Client: The target is a bacterial protein containing a transcriptional coactivator p15 (PC4) C-terminal domain, and the binder is an antibody Fv.

Target sequence: MSESIDDLTVEYEENGQVILKELGKIVLSKGAWTTILFRYQEWKPQTSSYGPDKYVIRRYKKVGGEYRQQSKFTISSADQARKIVDALQTWIGEAGQEK

Starting Fv: VH: EVQLVQSGAEVKKPGASVKVSCKASGYNFEDYIIHWVRQAPGQGLEWIGGIILINDSTYYRRKFQGRVTMTADTSTSTVYMELSSLRSEDTAVYYCARFPSHFGKIKDNNDYWGQGTLVTVSS VL: DVQVTQSPSSLSASVGDRVTITCRSSQSALKKKGIYFLSWYLHKPGKAPQLLIYDASTRYSGVPDRFSGSGSGTDFTLTISSLQPEDFATYYCLQLVPMLDTFGQGTKVEIK

Predicted structure:
């Protein structure tokens, strides 16, 4: 459990092996609710190597002085990430023209 | 107190699927891995796979890949294991478990097991 | 995949006997800060497995002193110094290979 945003991570080590390797962390919003985008890779025990980049958006609420995860959404590939980015960029452009 | 409570026994025909649930309570659900282990009659314990609740990453024993799917519902703190294309040799008691873990997100060396779910596959 | 082999596969013993069970892995157990990630379980039909030893040599809470674990690398041993009636069961080692955890095939301890 973490008392500051800087301590929030998706890096996970078990029995001497980093299973989820955190590669990036971007805080998207702060407040009573904190939203963070993480970039990471998963350990593949069968090949003793890390897989391709994955991403997860995690939302935290500060409860009793500690951040607790409330929800998450995993973006399982760069292709899925690209589709999300393209869709959002399209809609953001539409909203700007409707002003 | 930490508890892992599993769904009840199932009787299935060959070729069907079964979905066993494991409801966790008494700890922060996302902080630990939930493992699945089975024992067929007259056989030893067999690790099937596990799910990391941080991001729902799943890991399966090669023998089960393609037939097993593990999922989680954070809102109910429940993990599911679905085994498809059932065969008679899949008859077993299925357990969910939380193993002792050094150097995980939360240092906790306690061992917790569900009560077991008997799955019987018969023609 | 990691292979974990127990020896013997079964044994017959009397109350009071010293029992030794070995566990050998095809891959060295992971070590961090002097800790080997290897566990021993007791299993009786109709009950969930019960942890006896974790980290190769640390006795789990509530487990009697007659149970001890030792070993390193690929070779580990469970010892029951004086077998009791409740100890007739099947014993398993579990090597915690990150996300490829592997049980030994089991050792059945039967009354002679």
């Amino acid at each position: 459990m973490s008392e500051s945003i800087d301590d929030l991570t998706v890096e996970y080590e078990e029995n001497g092996q980093v299973i989820l390797k955190e590669l990036g962390k971007i805080v998207l919003s702060k407040g009573a609710w904190t939203t963070i985008l993480f970039r990471y890779q998963e350990w593949k025990p069968q090949t003793s190597s890390y897989g391709p980049d994955k991403y997860v958006i995690r939302r935290y609420k500060k409860v009793g002085g500690e951040y607790r995860q409330q929800s998450k959404f995993t973006i399982s590939s760069a292709d899925q990430a690209r589709k999300i980015v393209d869709a959002l960029q399209t809609w953001i452009g539409e909203a700007g023209q409707e002003k | 107190e930490v508890q892992l409570v599993q769904s009840g026994a199932e009787v299935k025909k060959p070729g069907a699927s079964v979905k066993v649930s494991c409801k966790a309570s008494g700890y922060n659900f996302e902080d630990y891995i939930i493992h699945w282990v089975r024992q067929a009659p007259g056989q030893g314990l067999e690790w099937i796979g596990g799910i990391i609740l941080i991001n729902d990453s799943t890991y399966y024993r090669r023998k089960f890949q393609g037939r097993v799917t593990m999922t989680a519902d954070t809102s109910t703190s429940t993990v599911y294991m679905e085994l498809s294309s059932l065969r008679s040799e899949d008859t077993a008691v299925y357990y969910c478990a939380r193993f002792p873990s050094h150097f995980g997100k939360i240092k906790d060396n306690n061992d917790y097991w569900g009560q077991g779910t008997l799955v019987t596959v018969s023609s | 995949d990691v292979q974990v082999t127990q020896s013997p596969s079964s044994l017959s013993a009397s109350v009071g006997d010293r029992v030794t069970i070995t566990c050998r892995s095809s891959q060295s157990a992971l070590k961090k800060k002097g800790i080997y990630f290897l566990s021993w379980y007791l299993h009786k039909p109709g009950k969930a497995p019960q942890l006896l030893i974790y980290d190769a040599s640390t006795r789990y809470s509530g487990v009697p002193d007659r149970f001890s674990g030792s070993g390193s690398g690929t070779d580990f041993t469970l010892t029951i110094s004086s077998l009791q009636p409740e100890d007739f069961a099947t014993y398993y080692c579990l090597q915690l290979v990150p996300m490829l955890d592997t049980f030994g095939q089991g050792t059945k301890v039967e009354i002679k």

Where does the antibody sit?

Consultant: On a set of beta strands and their adjoining loops. With each chain numbered sequentially, the target offers a hydrophobic patch of Val10, Tyr12, Ile19 and Leu20, a polar stretch from Glu13 to Gln17, and the positive charges of Arg58 and Lys72. Its Tyr40, Glu42 and Pro45 also face the antibody. All structures and binding effects here are computed predictions, not laboratory measurements.

Client: What does the first step, light K32R, do?

Consultant: The predicted effect is neutral, so the starting design remains the current lead. In CDR-L1, lysine and arginine both form a salt bridge with target Glu13 and rest against target Gly16. Either long, positive side chain appears to serve.

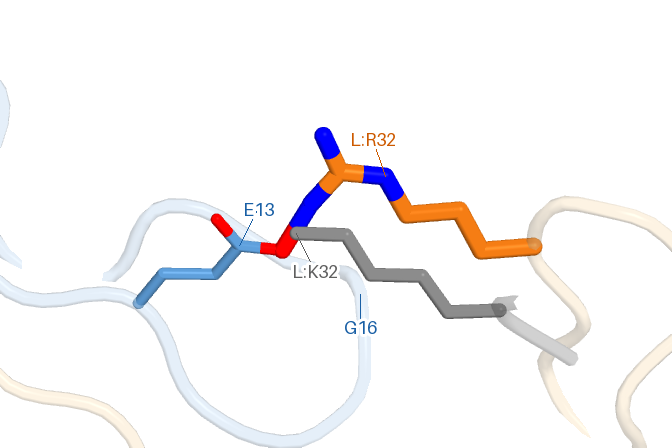
Light K32R beside target Glu13 and Gly16, with the old side chain gray, the new one orange and target residues blue. Only one of the repeated predictions is pictured each time, with dashes for its possible hydrogen bonds; the text goes by what most predictions agree on, which may be fewer bonds.

Client: And heavy I33L, in CDR-H1?

Consultant: By the model, it is about as likely to bind, and it is not kept. Leucine lies against target Tyr12 just as isoleucine does. The two are equal in size, and the ring seems indifferent to where they branch.

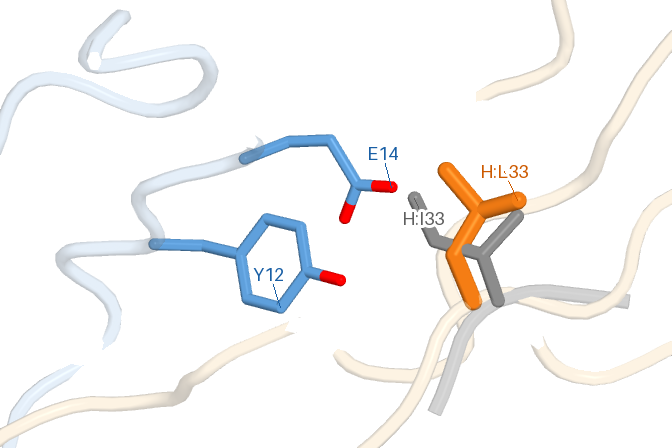
Heavy I33L with target Tyr12 and Glu14.

Client: What about heavy N28D, heavy K105Y and light F37G together?

Consultant: The predicted effect is negative, so all three are dropped. Beforehand, heavy Asn28 in CDR-H1 only grazes target Met1 and Arg68, heavy Lys105 in CDR-H3 has no lasting partner, and light Phe37 in CDR-L1 leans on target Asn15. Glycine leaves no side chain for that packing, but the variant cannot be placed reliably, and no one mutation can be blamed.

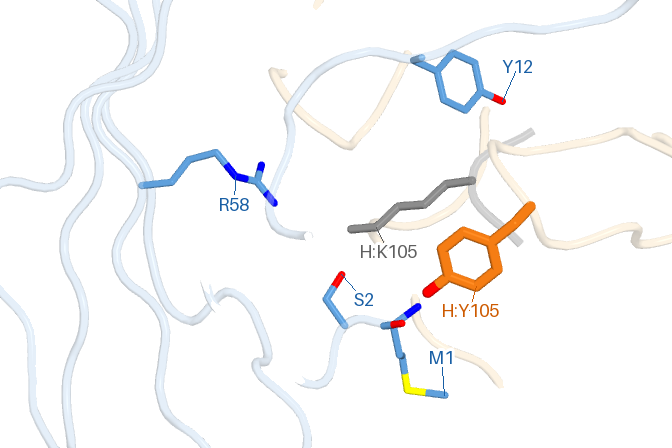
Heavy K105Y laid onto the earlier design's pose, with target Met1, Ser2, Tyr12 and Arg58.

Client: How does heavy I52M fare?

Consultant: Predicted binding is essentially unchanged, and isoleucine stays. At this CDR-H2 position, methionine covers the same target residues, Ile19 and Leu20. Other contacts shuffle: heavy Tyr59, for example, trades its hydrogen bond to the backbone of target Trp43 for one to target Glu42. A flexible hydrophobic chain seems an adequate substitute.

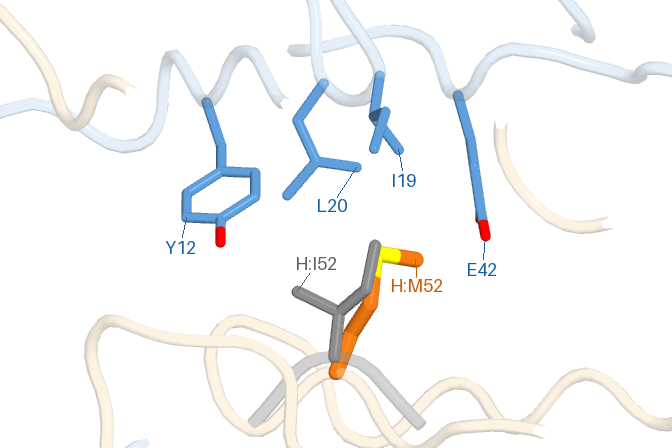
Heavy I52M among target Tyr12, Ile19, Leu20 and Glu42.

Client: The next step combines heavy N28Q, heavy N55Y and light F37T. What happens?

Consultant: This variant is far less likely to bind, by the model, and is set aside. In the current lead, heavy Asn55 in CDR-H2 nestles against target Leu20 and Tyr40, hydrogen bonding to the latter. Tyrosine may be too large there, while threonine removes the light-chain ring beside target Asn15. Without a dependable structure or separate variants, both explanations are tentative.

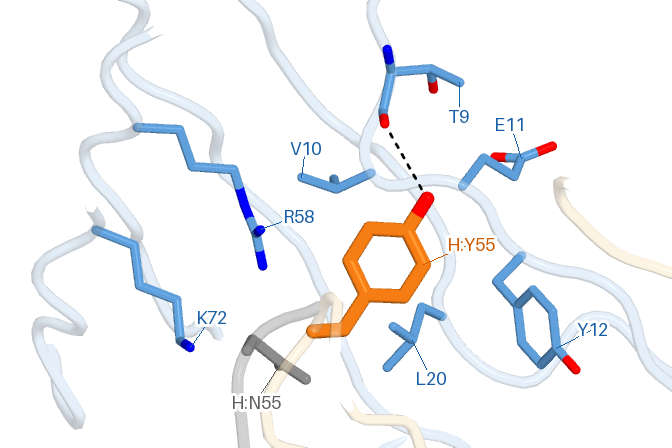
Heavy N55Y with target residues including Val10, Tyr12, Leu20 and Arg58.

Client: What comes of heavy L53D?

Consultant: Its predicted effect is neutral, and leucine is retained. This CDR-H2 residue hydrogen bonds to target Lys72 through its own backbone. Aspartate keeps that bond and adds a salt bridge to the same lysine, to no evident benefit. Perhaps the cost of shedding water offsets the attraction.

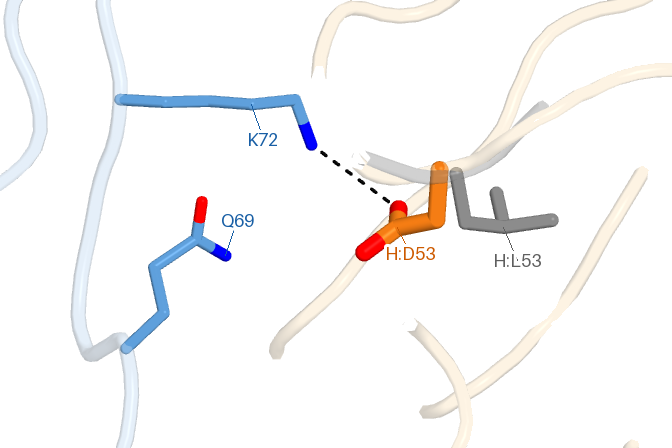
Heavy L53D near target Gln69 and Lys72.

Client: And heavy K105W on its own?

Consultant: The model makes it less likely to bind, so lysine stays. The lysine has no stable contact with the target, and the tryptophan variant yields no trustworthy pose, so contacts do not explain the loss. A large aromatic might disturb the shape of CDR-H3, which would also fit the earlier combination containing K105Y.

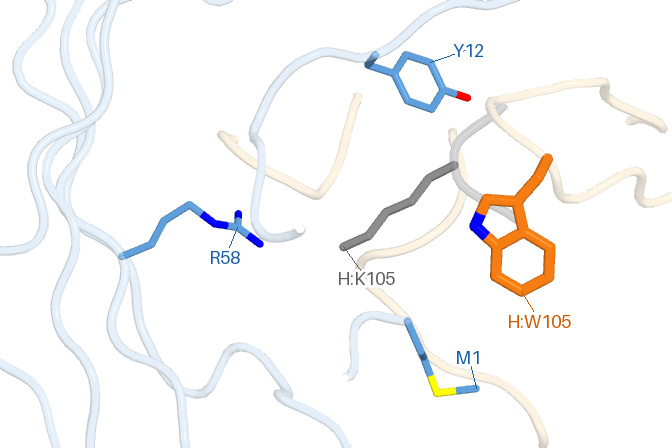
Heavy K105W laid onto the earlier design's pose, with target Met1, Tyr12 and Arg58.

Client: What does heavy L53M do?

Consultant: It leaves the modelled chance of binding about level and is not adopted. The backbone hydrogen bond to target Lys72 persists. Since leucine, aspartate and methionine fare alike, this position probably contributes mainly through its backbone.

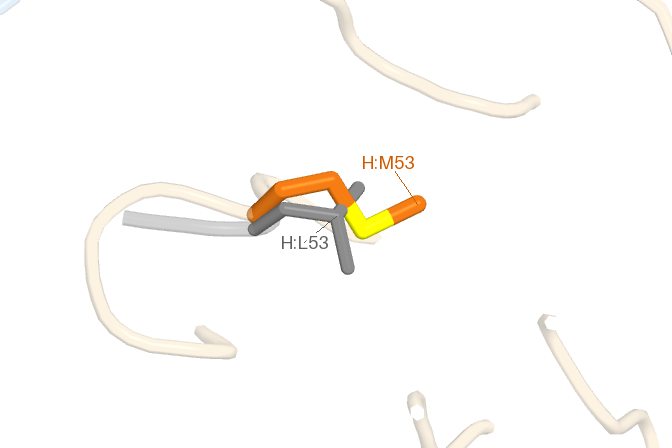
Heavy L53M, with no target residue close enough to be drawn.

Client: How about heavy N55S?

Consultant: The predicted effect is positive, and this variant becomes the current lead. Serine still touches target Tyr40, though it gives up asparagine's hydrogen bond to that residue and its contact with target Leu20. A gain despite those losses suggests a cramped spot, where a smaller side chain lets CDR-H2 settle more comfortably.

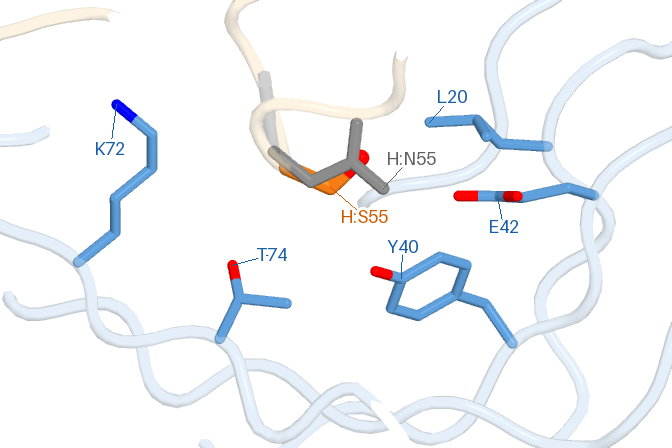
Heavy N55S with target Leu20, Tyr40, Glu42, Lys72 and Thr74.

Client: What happens next door, with heavy D56Y?

Consultant: Binding becomes less likely, by the model, and the mutation is rejected. Heavy Asp56 forms a salt bridge with target Lys72, whereas tyrosine merely lies against it. The bridge between light Lys32 and target Glu13 disappears too. Packing apparently cannot replace the charge pairing.

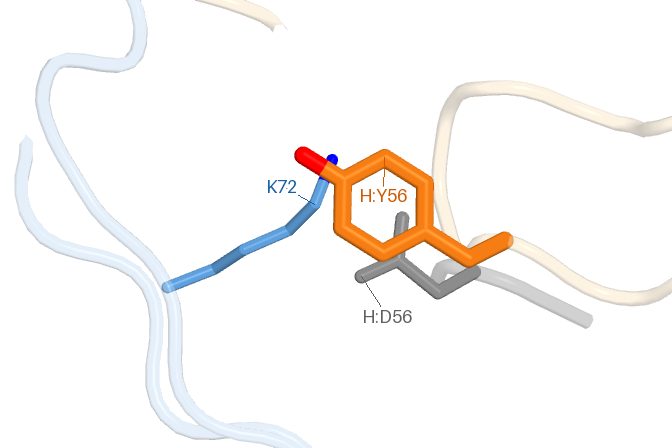
Heavy D56Y beside target Lys72.

Client: And heavy I52Y?

Consultant: The predicted effect is negative, so the current lead stands. Tyrosine keeps the contact with target Ile19 and reaches target Glu14 with a hydrogen bond, but it loses target Leu20. Heavy framework Thr74 also loses its hydrogen bond to target Lys72. Given that methionine is tolerated, this patch seems to prefer an aliphatic chain to a rigid ring with a polar tip.

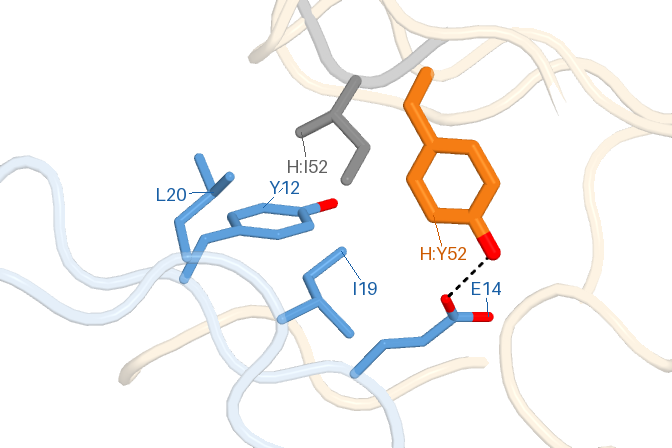
Heavy I52Y among target Tyr12, Glu14, Ile19 and Leu20.

Client: What about heavy S55L, heavy H102G and light M99D in one step?

Consultant: The predicted effect is strongly negative, and none is kept. In the current lead, heavy Ser55 meets target Tyr40, heavy His102 in CDR-H3 brushes target Glu13, and light Met99 in CDR-L3 rests on target Ile19. The variant has no reliable placement. Leucine could crowd its site, glycine could loosen its loop, and aspartate would bring charge to a hydrophobic contact, but these effects cannot be separated.

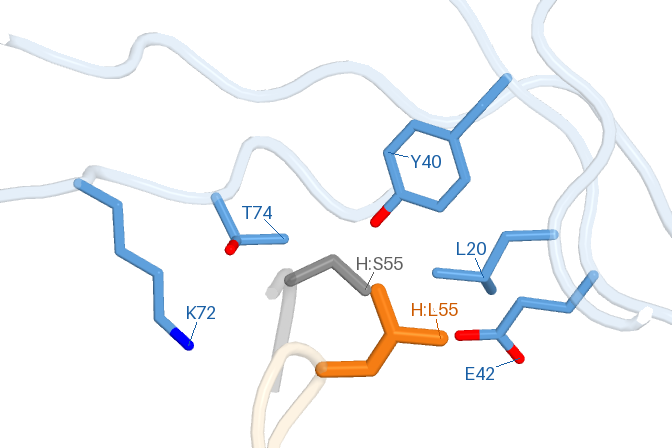
Heavy S55L with target Leu20, Tyr40, Glu42, Lys72 and Thr74.

Client: How does heavy D56E turn out?

Consultant: It is less likely to bind, by the model, so aspartate remains. Glutamate preserves the salt bridge with target Lys72 and also packs against it, but heavy Ile54 loses contact with target Tyr12. The extra methylene may nudge the loop out of position, implying that length matters here as well as charge.

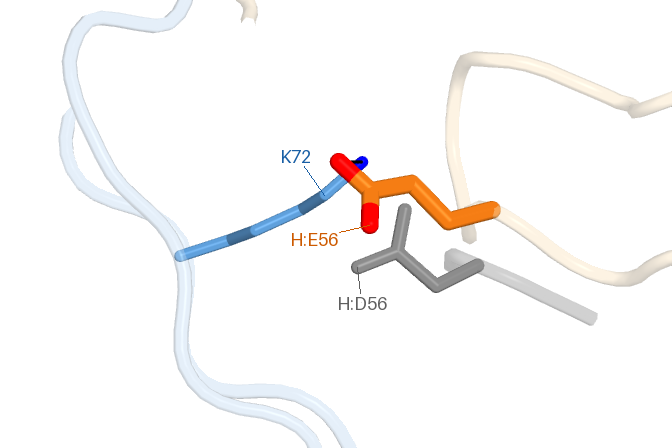
Heavy D56E beside target Lys72.

Client: What of heavy F103N, in CDR-H3?

Consultant: By the model, this design is more likely to bind, and it takes over as the current lead. Asparagine touches target Tyr12 as phenylalanine does, so the local contact explains little. Elsewhere, heavy Ile33 gains contact with target Glu14, light Asp101 no longer sits close to that same negative charge, and heavy Asn28 loses a hydrogen bond to target Arg68. Reduced repulsion may contribute.

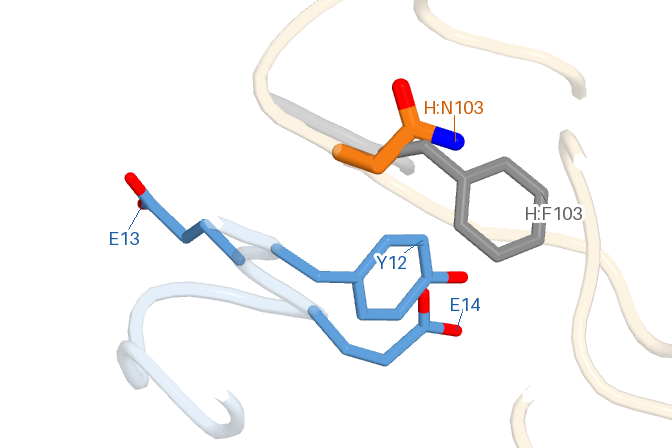
Heavy F103N with target Tyr12, Glu13 and Glu14.

Client: And heavy Y32V, heavy Y59F and light F37Q together?

Consultant: Their combined predicted effect is neutral, and they are not carried forward. In CDR-H1, valine loses heavy Tyr32's faint contact with target Tyr12. In CDR-H2, heavy Phe59 still covers target Ile19 and Pro45 but, lacking a hydroxyl, cannot bond to the backbone of target Trp43. Light Gln37 keeps the contact with target Asn15. Heavy Asp31 also replaces heavy Glu30 in pairing with target Arg58, so gains may be masking losses.

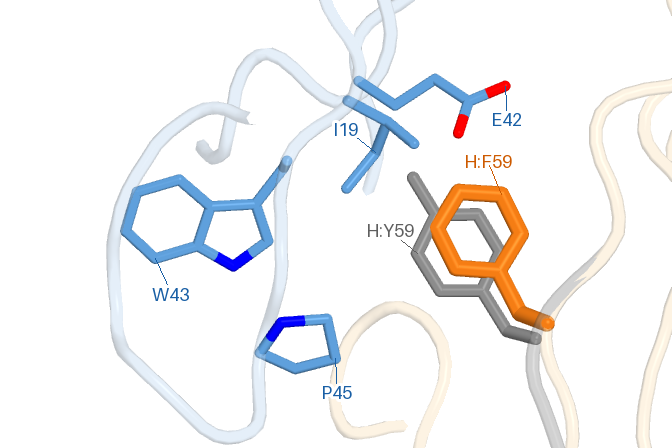
Heavy Y59F with target Ile19, Glu42, Trp43 and Pro45.

Client: What follows from heavy I33L with light L30Y and light D101Y?

Consultant: The predicted effect is positive, and all three enter the current lead. Neither light Leu30 in CDR-L1 nor light Asp101 in CDR-L3 holds a consistent target contact. Now light Tyr30 lies against target Asn15 and hydrogen bonds to its backbone, while light Tyr101 both touches and hydrogen bonds to target Glu14. Heavy Leu33 keeps target Tyr12 but loses Glu14. Light Lys32 gives up its salt bridge, and heavy Asn103 leaves target Tyr12.

Because I33L alone is neutral in the starting design, the tyrosines are the likelier cause, plausibly through their reach and hydroxyl groups. Neither is tested alone.

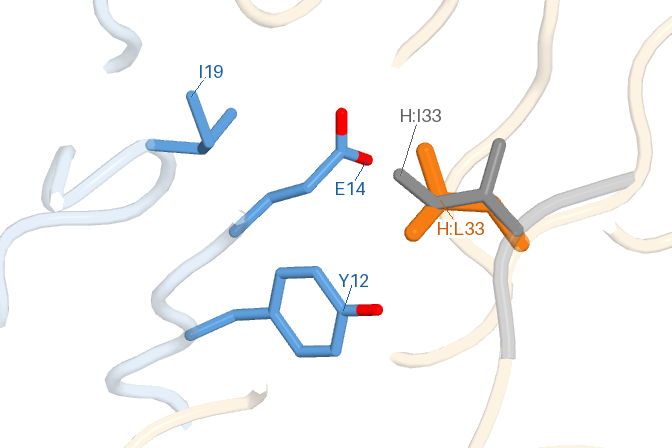
Heavy I33L with target Tyr12, Glu14 and Ile19.

Client: What does heavy S55Y do?

Consultant: It makes the antibody far less likely to bind, by the model, so serine stays. Heavy Ser55 sits against target Tyr40, with its backbone hydrogen bonded to target Thr74. Tyrosine instead contacts target Val10, Tyr12, Leu20 and Arg58, bonding to the Val10 backbone. Meanwhile, heavy Glu30 loses its bridge to target Arg58, heavy Leu53 its bond to target Lys72, and heavy Ile54 its contact with target Val10. The ring seems to make room by displacing its neighbours.

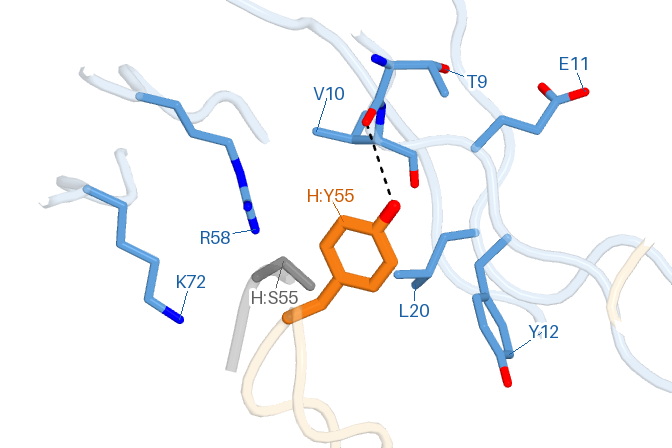
Heavy S55Y with target residues including Val10, Tyr12, Leu20, Arg58 and Lys72.

Client: Which design is best overall?

Consultant: The one carrying heavy I33L, N55S and F103N with light L30Y and D101Y. By the model, it is far more likely to bind than the starting design, and its interface is predicted with confidence.

Its sequence: VH: EVQLVQSGAEVKKPGASVKVSCKASGYNFEDYLIHWVRQAPGQGLEWIGGIILISDSTYYRRKFQGRVTMTADTSTSTVYMELSSLRSEDTAVYYCARFPSHNGKIKDNNDYWGQGTLVTVSS VL: DVQVTQSPSSLSASVGDRVTITCRSSQSAYKKKGIYFLSWYLHKPGKAPQLLIYDASTRYSGVPDRFSGSGSGTDFTLTISSLQPEDFATYYCLQLVPMLYTFGQGTKVEIK

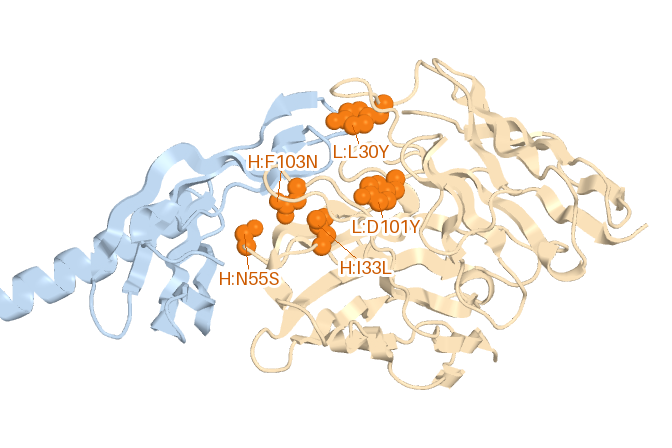
The whole final complex, with the target pale blue, the binder pale orange and side chains that differ from the start as orange spheres.

Client: So what does this target want from a binder?

Consultant: The predictions favor a closely fitted CDR-H2. That means aliphatic side chains at heavy 52 and 54 over target Val10, Tyr12, Ile19 and Leu20, a small serine at heavy 55, and aspartate at heavy 56 facing target Lys72. Heavy 53 works through its backbone and accepts varied side chains. Around this core, heavy Glu30 pairs with target Arg58 and Lys72, leucine or isoleucine at heavy 33 meets target Tyr12, and a ring at heavy 59 covers target Ile19 and Pro45.

They also favor asparagine over phenylalanine at heavy 103 and, taken together, tyrosines at light 30 and 101 against target Asn15 and Glu14. They argue against bulk at heavy 55 above all, and also against tyrosine at heavy 52, a longer or uncharged residue at heavy 56, and tryptophan at heavy 105.